An arginine on a loop just past a short helix is the most distinctive residue of this site, a positive charge set directly beside a glutamate. The target is a pyridoxamine 5'-phosphate oxidase N-terminal domain-containing protein from the Terrabacteria group, and the binder is a 117-residue nanobody. All structures here are models, and every reported gain, loss or lack of change is a computational estimate, not a measurement.

Target sequence: MPGLSDVQRGPSFHGFLAERHLATLTLVRSDGRPHVTPVGFTWSDDEECARVITWSGSVKARMLAAGPLEAAICQVDGGRWLTIEGNAEVSGDPAACRSAVEAYAVRYRPPKDRGPDRRVITVTAARLLGSTGLLYGS

Starting nanobody sequence: QVQLVESGGGLVQSGDSLRLSCTASGRVSRIVRMGWYRQAPGKRRELVADIFYTGNTYYADSVKGRFTISRDNTKDTVYLQMNSLKPEDTAVYYCNALYLDNGKAYWGKGTQVTVSS

Computed backbone of the complex, before any changes:
Amino acid sequence: MPGLSDVQRGPSFHGFLAERHLATLTLVRSDGRPHVTPVGFTWSDDEECARVITWSGSVKARMLAAGPLEAAICQVDGGRWLTIEGNAEVSGDPAACRSAVEAYAVRYRPPKDRGPDRRVITVTAARLLGSTGLLYGS
Amino acid sequence: QVQLVESGGGLVQSGDSLRLSCTASGRVSRIVRMGWYRQAPGKRRELVADIFYTGNTYYADSVKGRFTISRDNTKDTVYLQMNSLKPEDTAVYYCNALYLDNGKAYWGKGTQVTVSS
Repeated sequence: MPGLSDVQRGPSFHGFLAERHLATLTLVRSDGRPHVTPVGFTWSDDEECARVITWSGSVKARMLAAGPLEAAICQVDGGRWLTIEGNAEVSGDPAACRSAVEAYAVRYRPPKDRGPDRRVITVTAARLLGSTGLLYGS
Repeated sequence: QVQLVESGGGLVQSGDSLRLSCTASGRVSRIVRMGWYRQAPGKRRELVADIFYTGNTYYADSVKGRFTISRDNTKDTVYLQMNSLKPEDTAVYYCNALYLDNGKAYWGKGTQVTVSS
């Protein structure tokens, strides 16, 4: 499996992540069963992480309130695909939430105002999988 | 620094066509998304069309089939061909470009399109 250092992350990679696709977020429960939901997400290349905005009442946020979980985000469009695998954590920190909301608005559109109920899930990437052109192309 | 310069706006009659262009300059980095937004008086700015580095495109439902976005691969220039214009297309059209290196989107100053009935 290629690690992050083996991936080029060129303009094609960033272009695909800028397109307005939904993805799946898989969280692996402590008993090993998956929880899978559709999400929007944004990629931070500097921090090598994906961020999913949500709210405190969501199942995904409540699951992560008990501690970090293994996670994967998979975006597919026809034959093009990318999976981000890593560890997911949730935060309600106001600065982190504002930053994630701003990034979401750049990619998609301004999200619903959740006030103090806003949460951000951060998936710190350990591995990237995907179409060869996205991982190794320019 | 980054400058996005729009051109091609104007006053036309319903059913006419216009071609907008936008050229980005001032930053040595790849642009991963370029596109057009519009804002009519008293309304929120809305996305019209985007083209991505991947070649993929997006269109708002209100313009599908009438508008075509394209780019010049040798320049940082995007075009919007607007056919079958309607009075409701009247707006200031703004160019937008998202840069790879900093993940920031930049805006042009806008060009007026007015469609008379």

Numbering runs sequentially along each chain and follows no antibody scheme. In the starting model that arginine, target Arg20, forms a salt bridge with binder Asp50 in CDR2. The rest of the site is mainly the helix from Pro11 to Ala18, the adjoining Glu19, and Val106 on another helix. Each design is made from, and compared with, the best design so far, initially the starting nanobody.

F52N, in CDR2, is predicted to weaken binding greatly. Binder Phe52 lies against target Ala18 and Glu19, whereas the asparagine variant yields no reliable pose. A small polar amide is probably a poor substitute for a broad nonpolar ring on this surface.

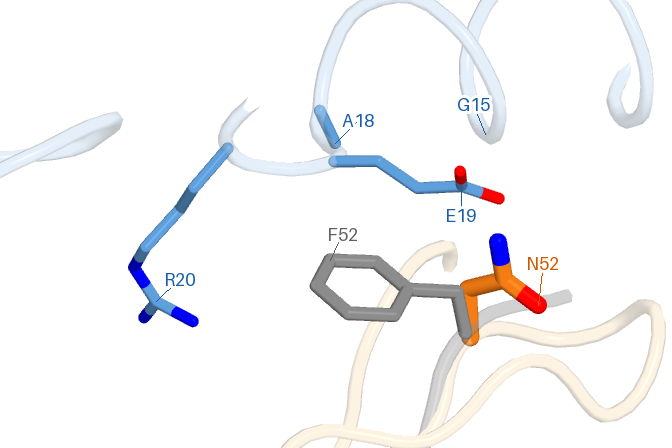
F52N overlaid on the earlier pose near target Gly15, Ala18, Glu19 and Arg20, with the old side chain gray, the new one orange and target residues blue. The close-ups each come from a single predicted structure, whose polar contacts are dashed; the description keeps to bonds found in a majority of the models.

With D50N, predicted binding weakens sharply. Asparagine keeps roughly the shape of aspartate but lacks the charge needed for the salt bridge to target Arg20, and the complex can no longer be modelled with confidence. The charge itself therefore appears to matter.

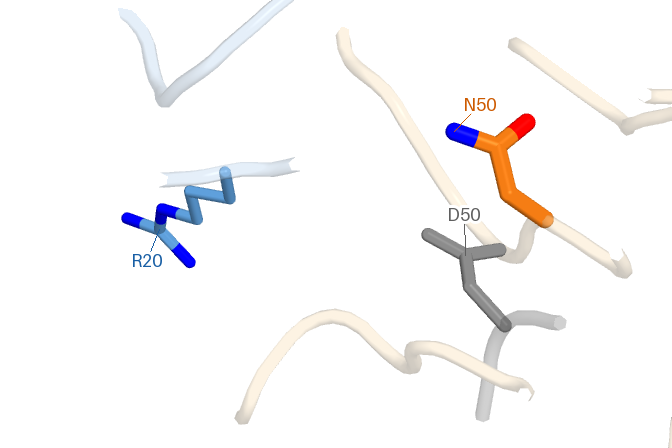
D50N beside target Arg20.

T54D, also in CDR2, is predicted to weaken binding by a wide margin. Binder Thr54 rests on target Gly15 and hydrogen-bonds to Glu19. The variant has no dependable pose, plausibly because aspartate replaces a hydroxyl donor with a negative charge next to the target's carboxylate.

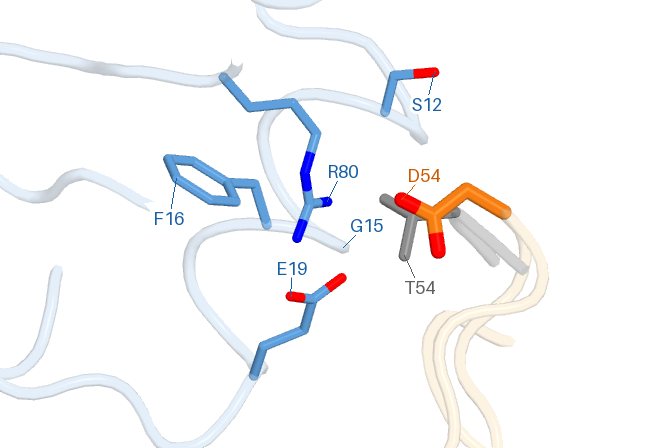
T54D overlaid on the earlier pose, with target Ser12, Gly15, Phe16, Glu19 and Arg80.

A large predicted weakening follows R33L in CDR1. Binder Arg33 sits close to the like charge of target Arg20, but it also hydrogen-bonds to the backbone of target Val106. Leucine removes both the possible repulsion and the side chain's donors, and its placement is uncertain. The hydrogen bond may be worth more than the repulsion costs.

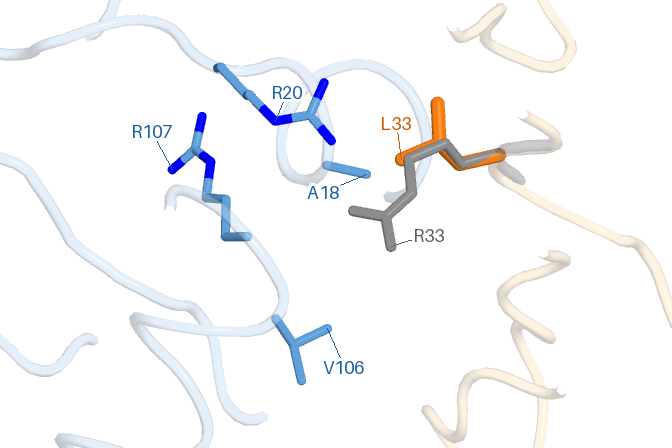
R33L overlaid on the earlier pose, with target Ala18, Arg20, Val106 and Arg107.

Y58W is expected to weaken binding substantially. Binder Tyr58, in CDR2, only grazes target Arg20, and the tryptophan variant gives no trustworthy pose. So light a contact does not explain a loss of this size.

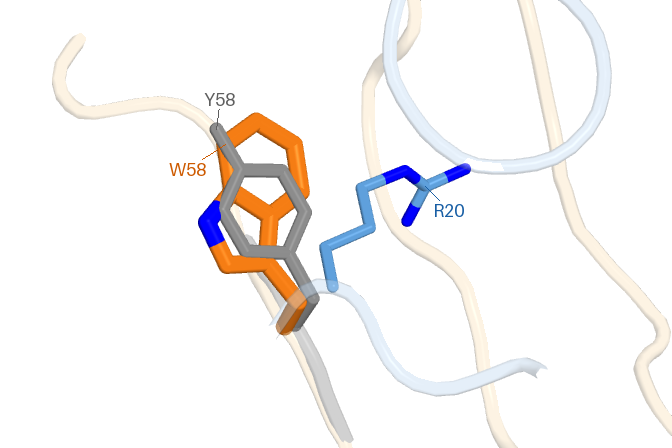
Y58W overlaid on the earlier pose beside target Arg20.

For F52V the prediction is weaker binding, though the drop is smaller than with asparagine. Valine is nonpolar but probably too short to cover target Ala18 and Glu19 as the ring does. Without a reliable pose, its own contacts remain unknown.

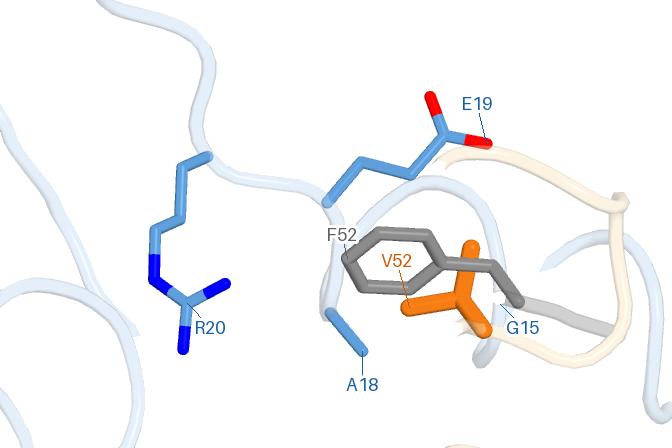
F52V with target Gly15, Ala18, Glu19 and Arg20.

D50Y is predicted to weaken binding severely. Tyrosine puts a bulky, neutral ring where the carboxylate paired with target Arg20, and no convincing arrangement emerges. Both replacements of binder Asp50 remove the negative charge, which is their likeliest shared defect.

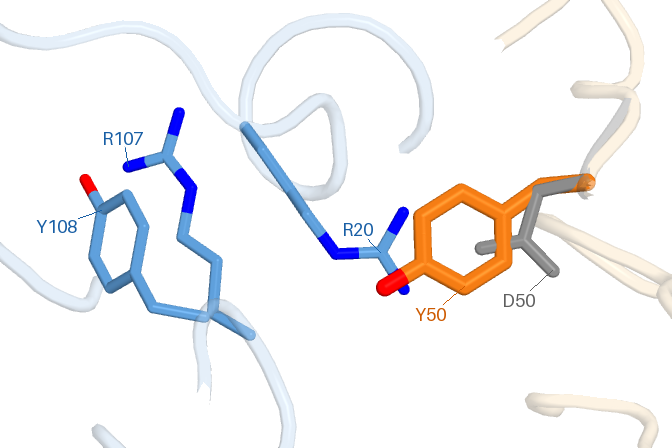
D50Y overlaid on the earlier pose, with target Arg20, Arg107 and Tyr108.

Modelled binding weakens markedly with R33G, and the pose is again unresolved. Glycine has no side chain to reach the backbone of target Val106, and it may also loosen CDR1. As with leucine, removing the positive charge near target Arg20 does not appear to compensate.

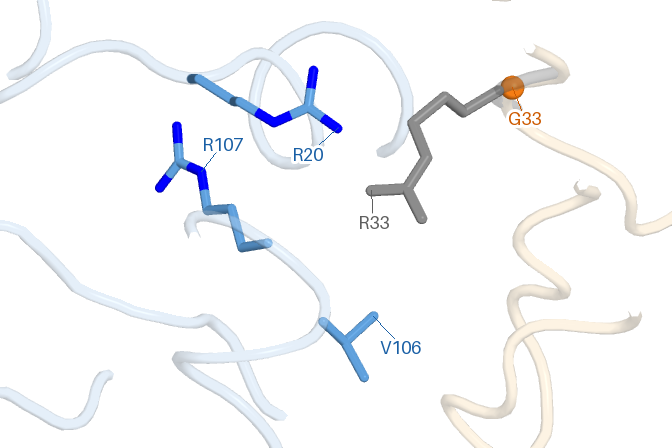
R33G overlaid on the earlier pose, with target Arg20, Val106 and Arg107.

Y53T, in CDR2, is predicted to strengthen binding. Binder Tyr53 lies against target Pro11; threonine keeps that contact and adds hydrogen bonds to the backbone of Pro11 and Gly15. Nearby, binder Thr54 gains contact with target Phe16, while binder Arg30 leaves Pro11. A compact, branched side chain may fit against the helix more easily than the ring. This becomes the best design so far.

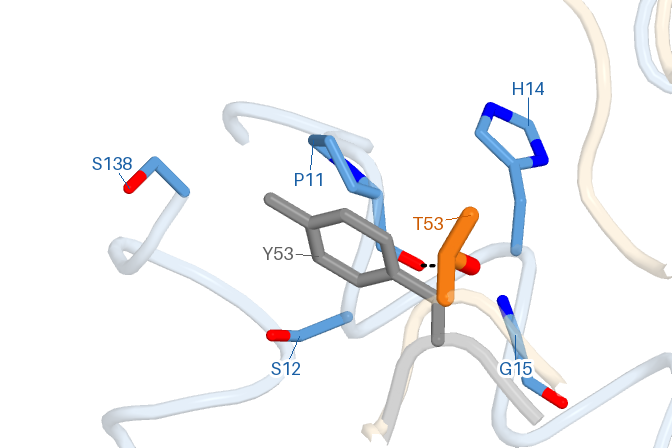
Y53T with target Pro11, Ser12, His14, Gly15 and Ser138.

Added to that design, T53V is predicted to strengthen binding further. Valine stays on target Pro11 but cannot make threonine's hydrogen bonds. Binder Val32 also loses touch with target His14, and binder Thr54 with target Phe16. Contacts alone do not account for the gain, but the two side chains are similar in shape, which suggests that a small nonpolar group suits this spot better than a hydroxyl. Val53 is carried forward in the new best design so far.

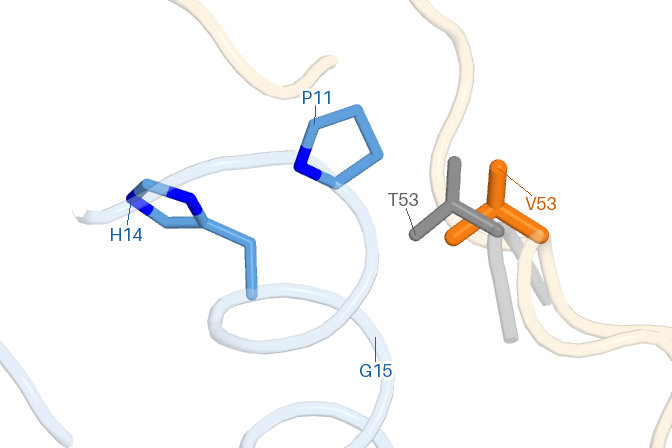
T53V with target Pro11, His14 and Gly15.

On the Val53 background, F52Q is predicted to weaken binding greatly. Glutamine reaches farther than asparagine, yet it too leaves the pose undetermined. Extra length does not seem to make an amide a substitute for the ring over target Ala18 and Glu19.

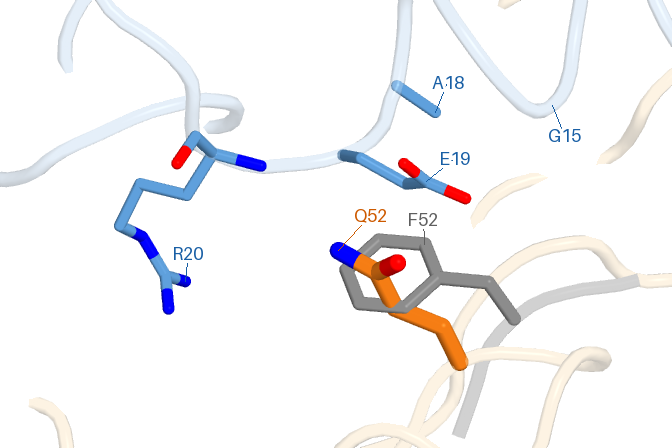
F52Q with target Gly15, Ala18, Glu19 and Arg20.

F52W brings a steep fall in predicted binding strength. Tryptophan is aromatic, like the phenylalanine on target Ala18 and Glu19, but it gives no credible pose. Aromatic character alone is apparently insufficient, and the larger ring system may not fit.

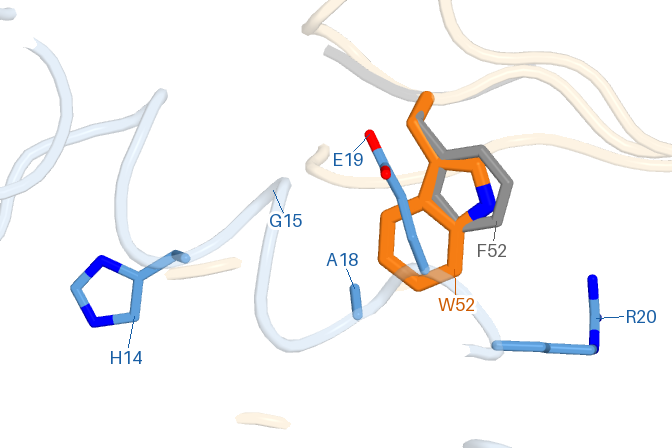
F52W overlaid on the earlier pose, with target His14, Gly15, Ala18, Glu19 and Arg20.

Binding is predicted to weaken strongly with F52I. Isoleucine still touches target Ala18 and Glu19 and adds Gly15, but the nanobody shifts. Binder Val32 now meets target Ala18, binder Arg33 hydrogen-bonds to that residue's backbone, and binder Asp101 makes a main-chain hydrogen bond with target Asp45. Meanwhile, binder Thr54 loses both target Gly15 and its hydrogen bond to Glu19, and binder Asn56 no longer nestles against Glu19. Phenylalanine's particular size and flat shape may be what keeps CDR2 seated.

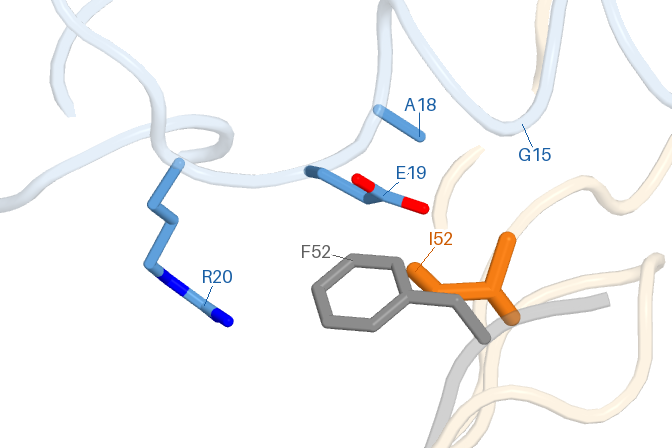
F52I with target Gly15, Ala18, Glu19 and Arg20.

L100T, in CDR3, is predicted to weaken binding. Binder Leu100 spans target Pro11 and His14, while the shorter threonine retains only His14. Binder Val32 regains contact with His14, but binder Asp101 comes close to the like charge of target Asp46. Lost nonpolar coverage of Pro11 is a likely cause, perhaps compounded by repulsion.

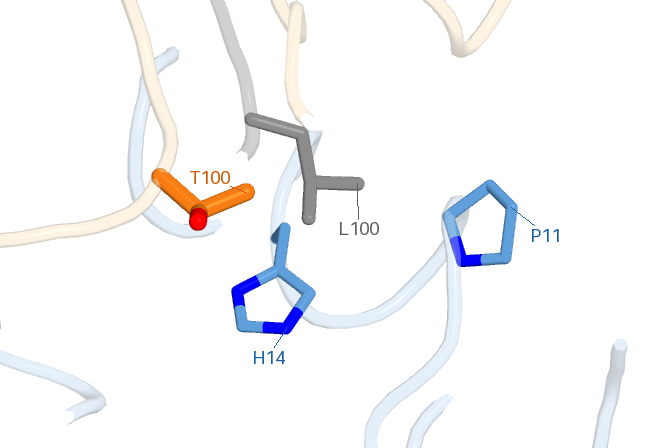
L100T with target Pro11 and His14.

The models indicate much weaker binding for Y58R. Arginine replaces the tyrosine that brushes target Arg20, and no firm pose is found. Charge repulsion could contribute, but it cannot explain the loss with neutral tryptophan. Binder Tyr58 may have a shaping role that its contacts do not reveal.

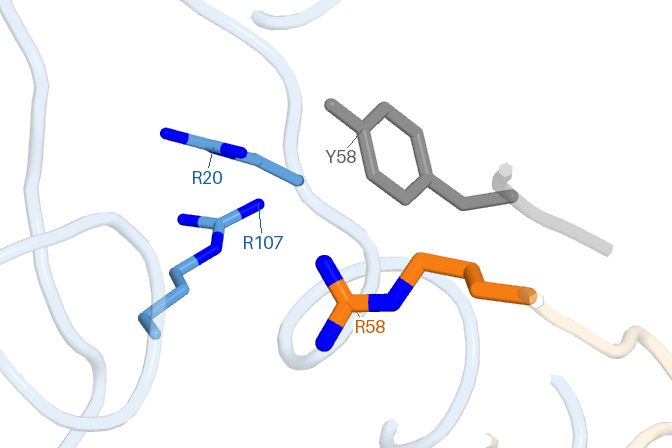
Y58R with target Arg20 and Arg107.

L100P is predicted to weaken binding considerably. Like threonine, proline keeps target His14 and gives up Pro11. Binder Val32 again reaches His14, and binder Asp101 now touches and hydrogen-bonds to target Ser44, without offsetting the loss. Proline's backbone constraint may also distort CDR3, which would fit its larger effect.

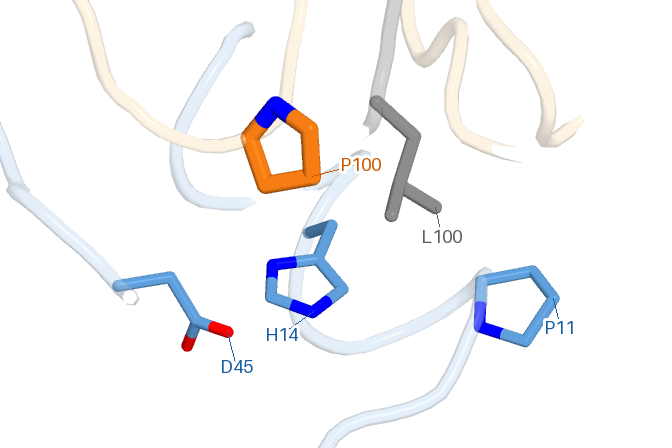
L100P with target Pro11, His14 and Asp45.

With R33S, computed binding weakens substantially. Serine makes no persistent contact with the target, so the hydrogen bond to the backbone of target Val106 disappears, and binder Leu98 also loses its contact with Val106. Binder Val32 settles against target His14 and binder Tyr58 against target Arg20, but these gains do not compensate. Together with leucine and glycine, this suggests that the position needs a long hydrogen-bond donor.

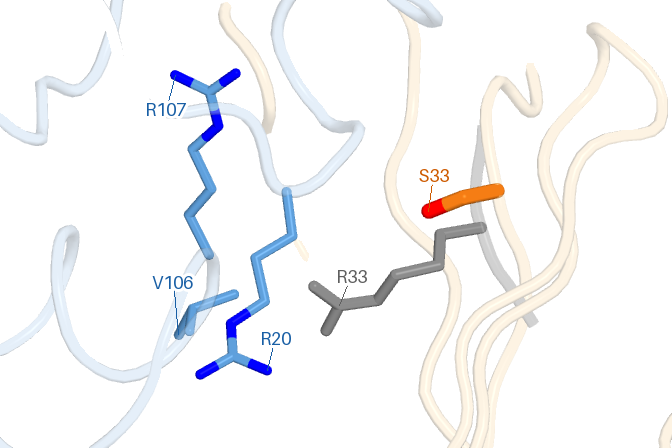
R33S with target Arg20, Val106 and Arg107.

The best design overall differs from the start only by Y53V, reached by way of threonine. It is predicted to bind much more strongly than the starting nanobody, although confidence in its modelled interface is only moderate.

Final nanobody sequence: QVQLVESGGGLVQSGDSLRLSCTASGRVSRIVRMGWYRQAPGKRRELVADIFVTGNTYYADSVKGRFTISRDNTKDTVYLQMNSLKPEDTAVYYCNALYLDNGKAYWGKGTQVTVSS

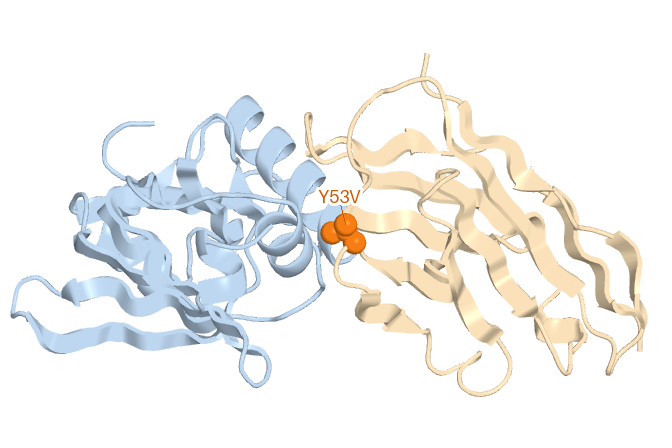
The whole final complex, with the target pale blue, the binder pale orange and the side chain that differs from the start shown as orange spheres.

The predictions favor a binder that covers target Pro11 with nonpolar groups and meets Glu19 and Arg20 with complementary polar ones. At Pro11, where binder Arg30 also rests in the final model, they favor a small, branched, nonpolar residue at binder position 53, with valine ahead of threonine and tyrosine. They also favor leucine at binder position 100, long enough to reach both Pro11 and His14. Target Ala18 and Glu19 are best covered by binder Phe52, with neutral donors at binder Thr54 and Asn56 hydrogen-bonding to Glu19. Target Arg20 calls for the negative charge of binder Asp50, with Tyr58 retained alongside. Target Val106 is held by the long donor of binder Arg33 and the nonpolar side chain of binder Leu98.

The predictions argue against neutralizing Asp50, placing an acid at binder position 54, and shortening Arg33 or Leu100. They also disfavor exchanging Tyr58 for tryptophan or arginine, and replacing Phe52 with an amide, a branched aliphatic residue or a larger ring.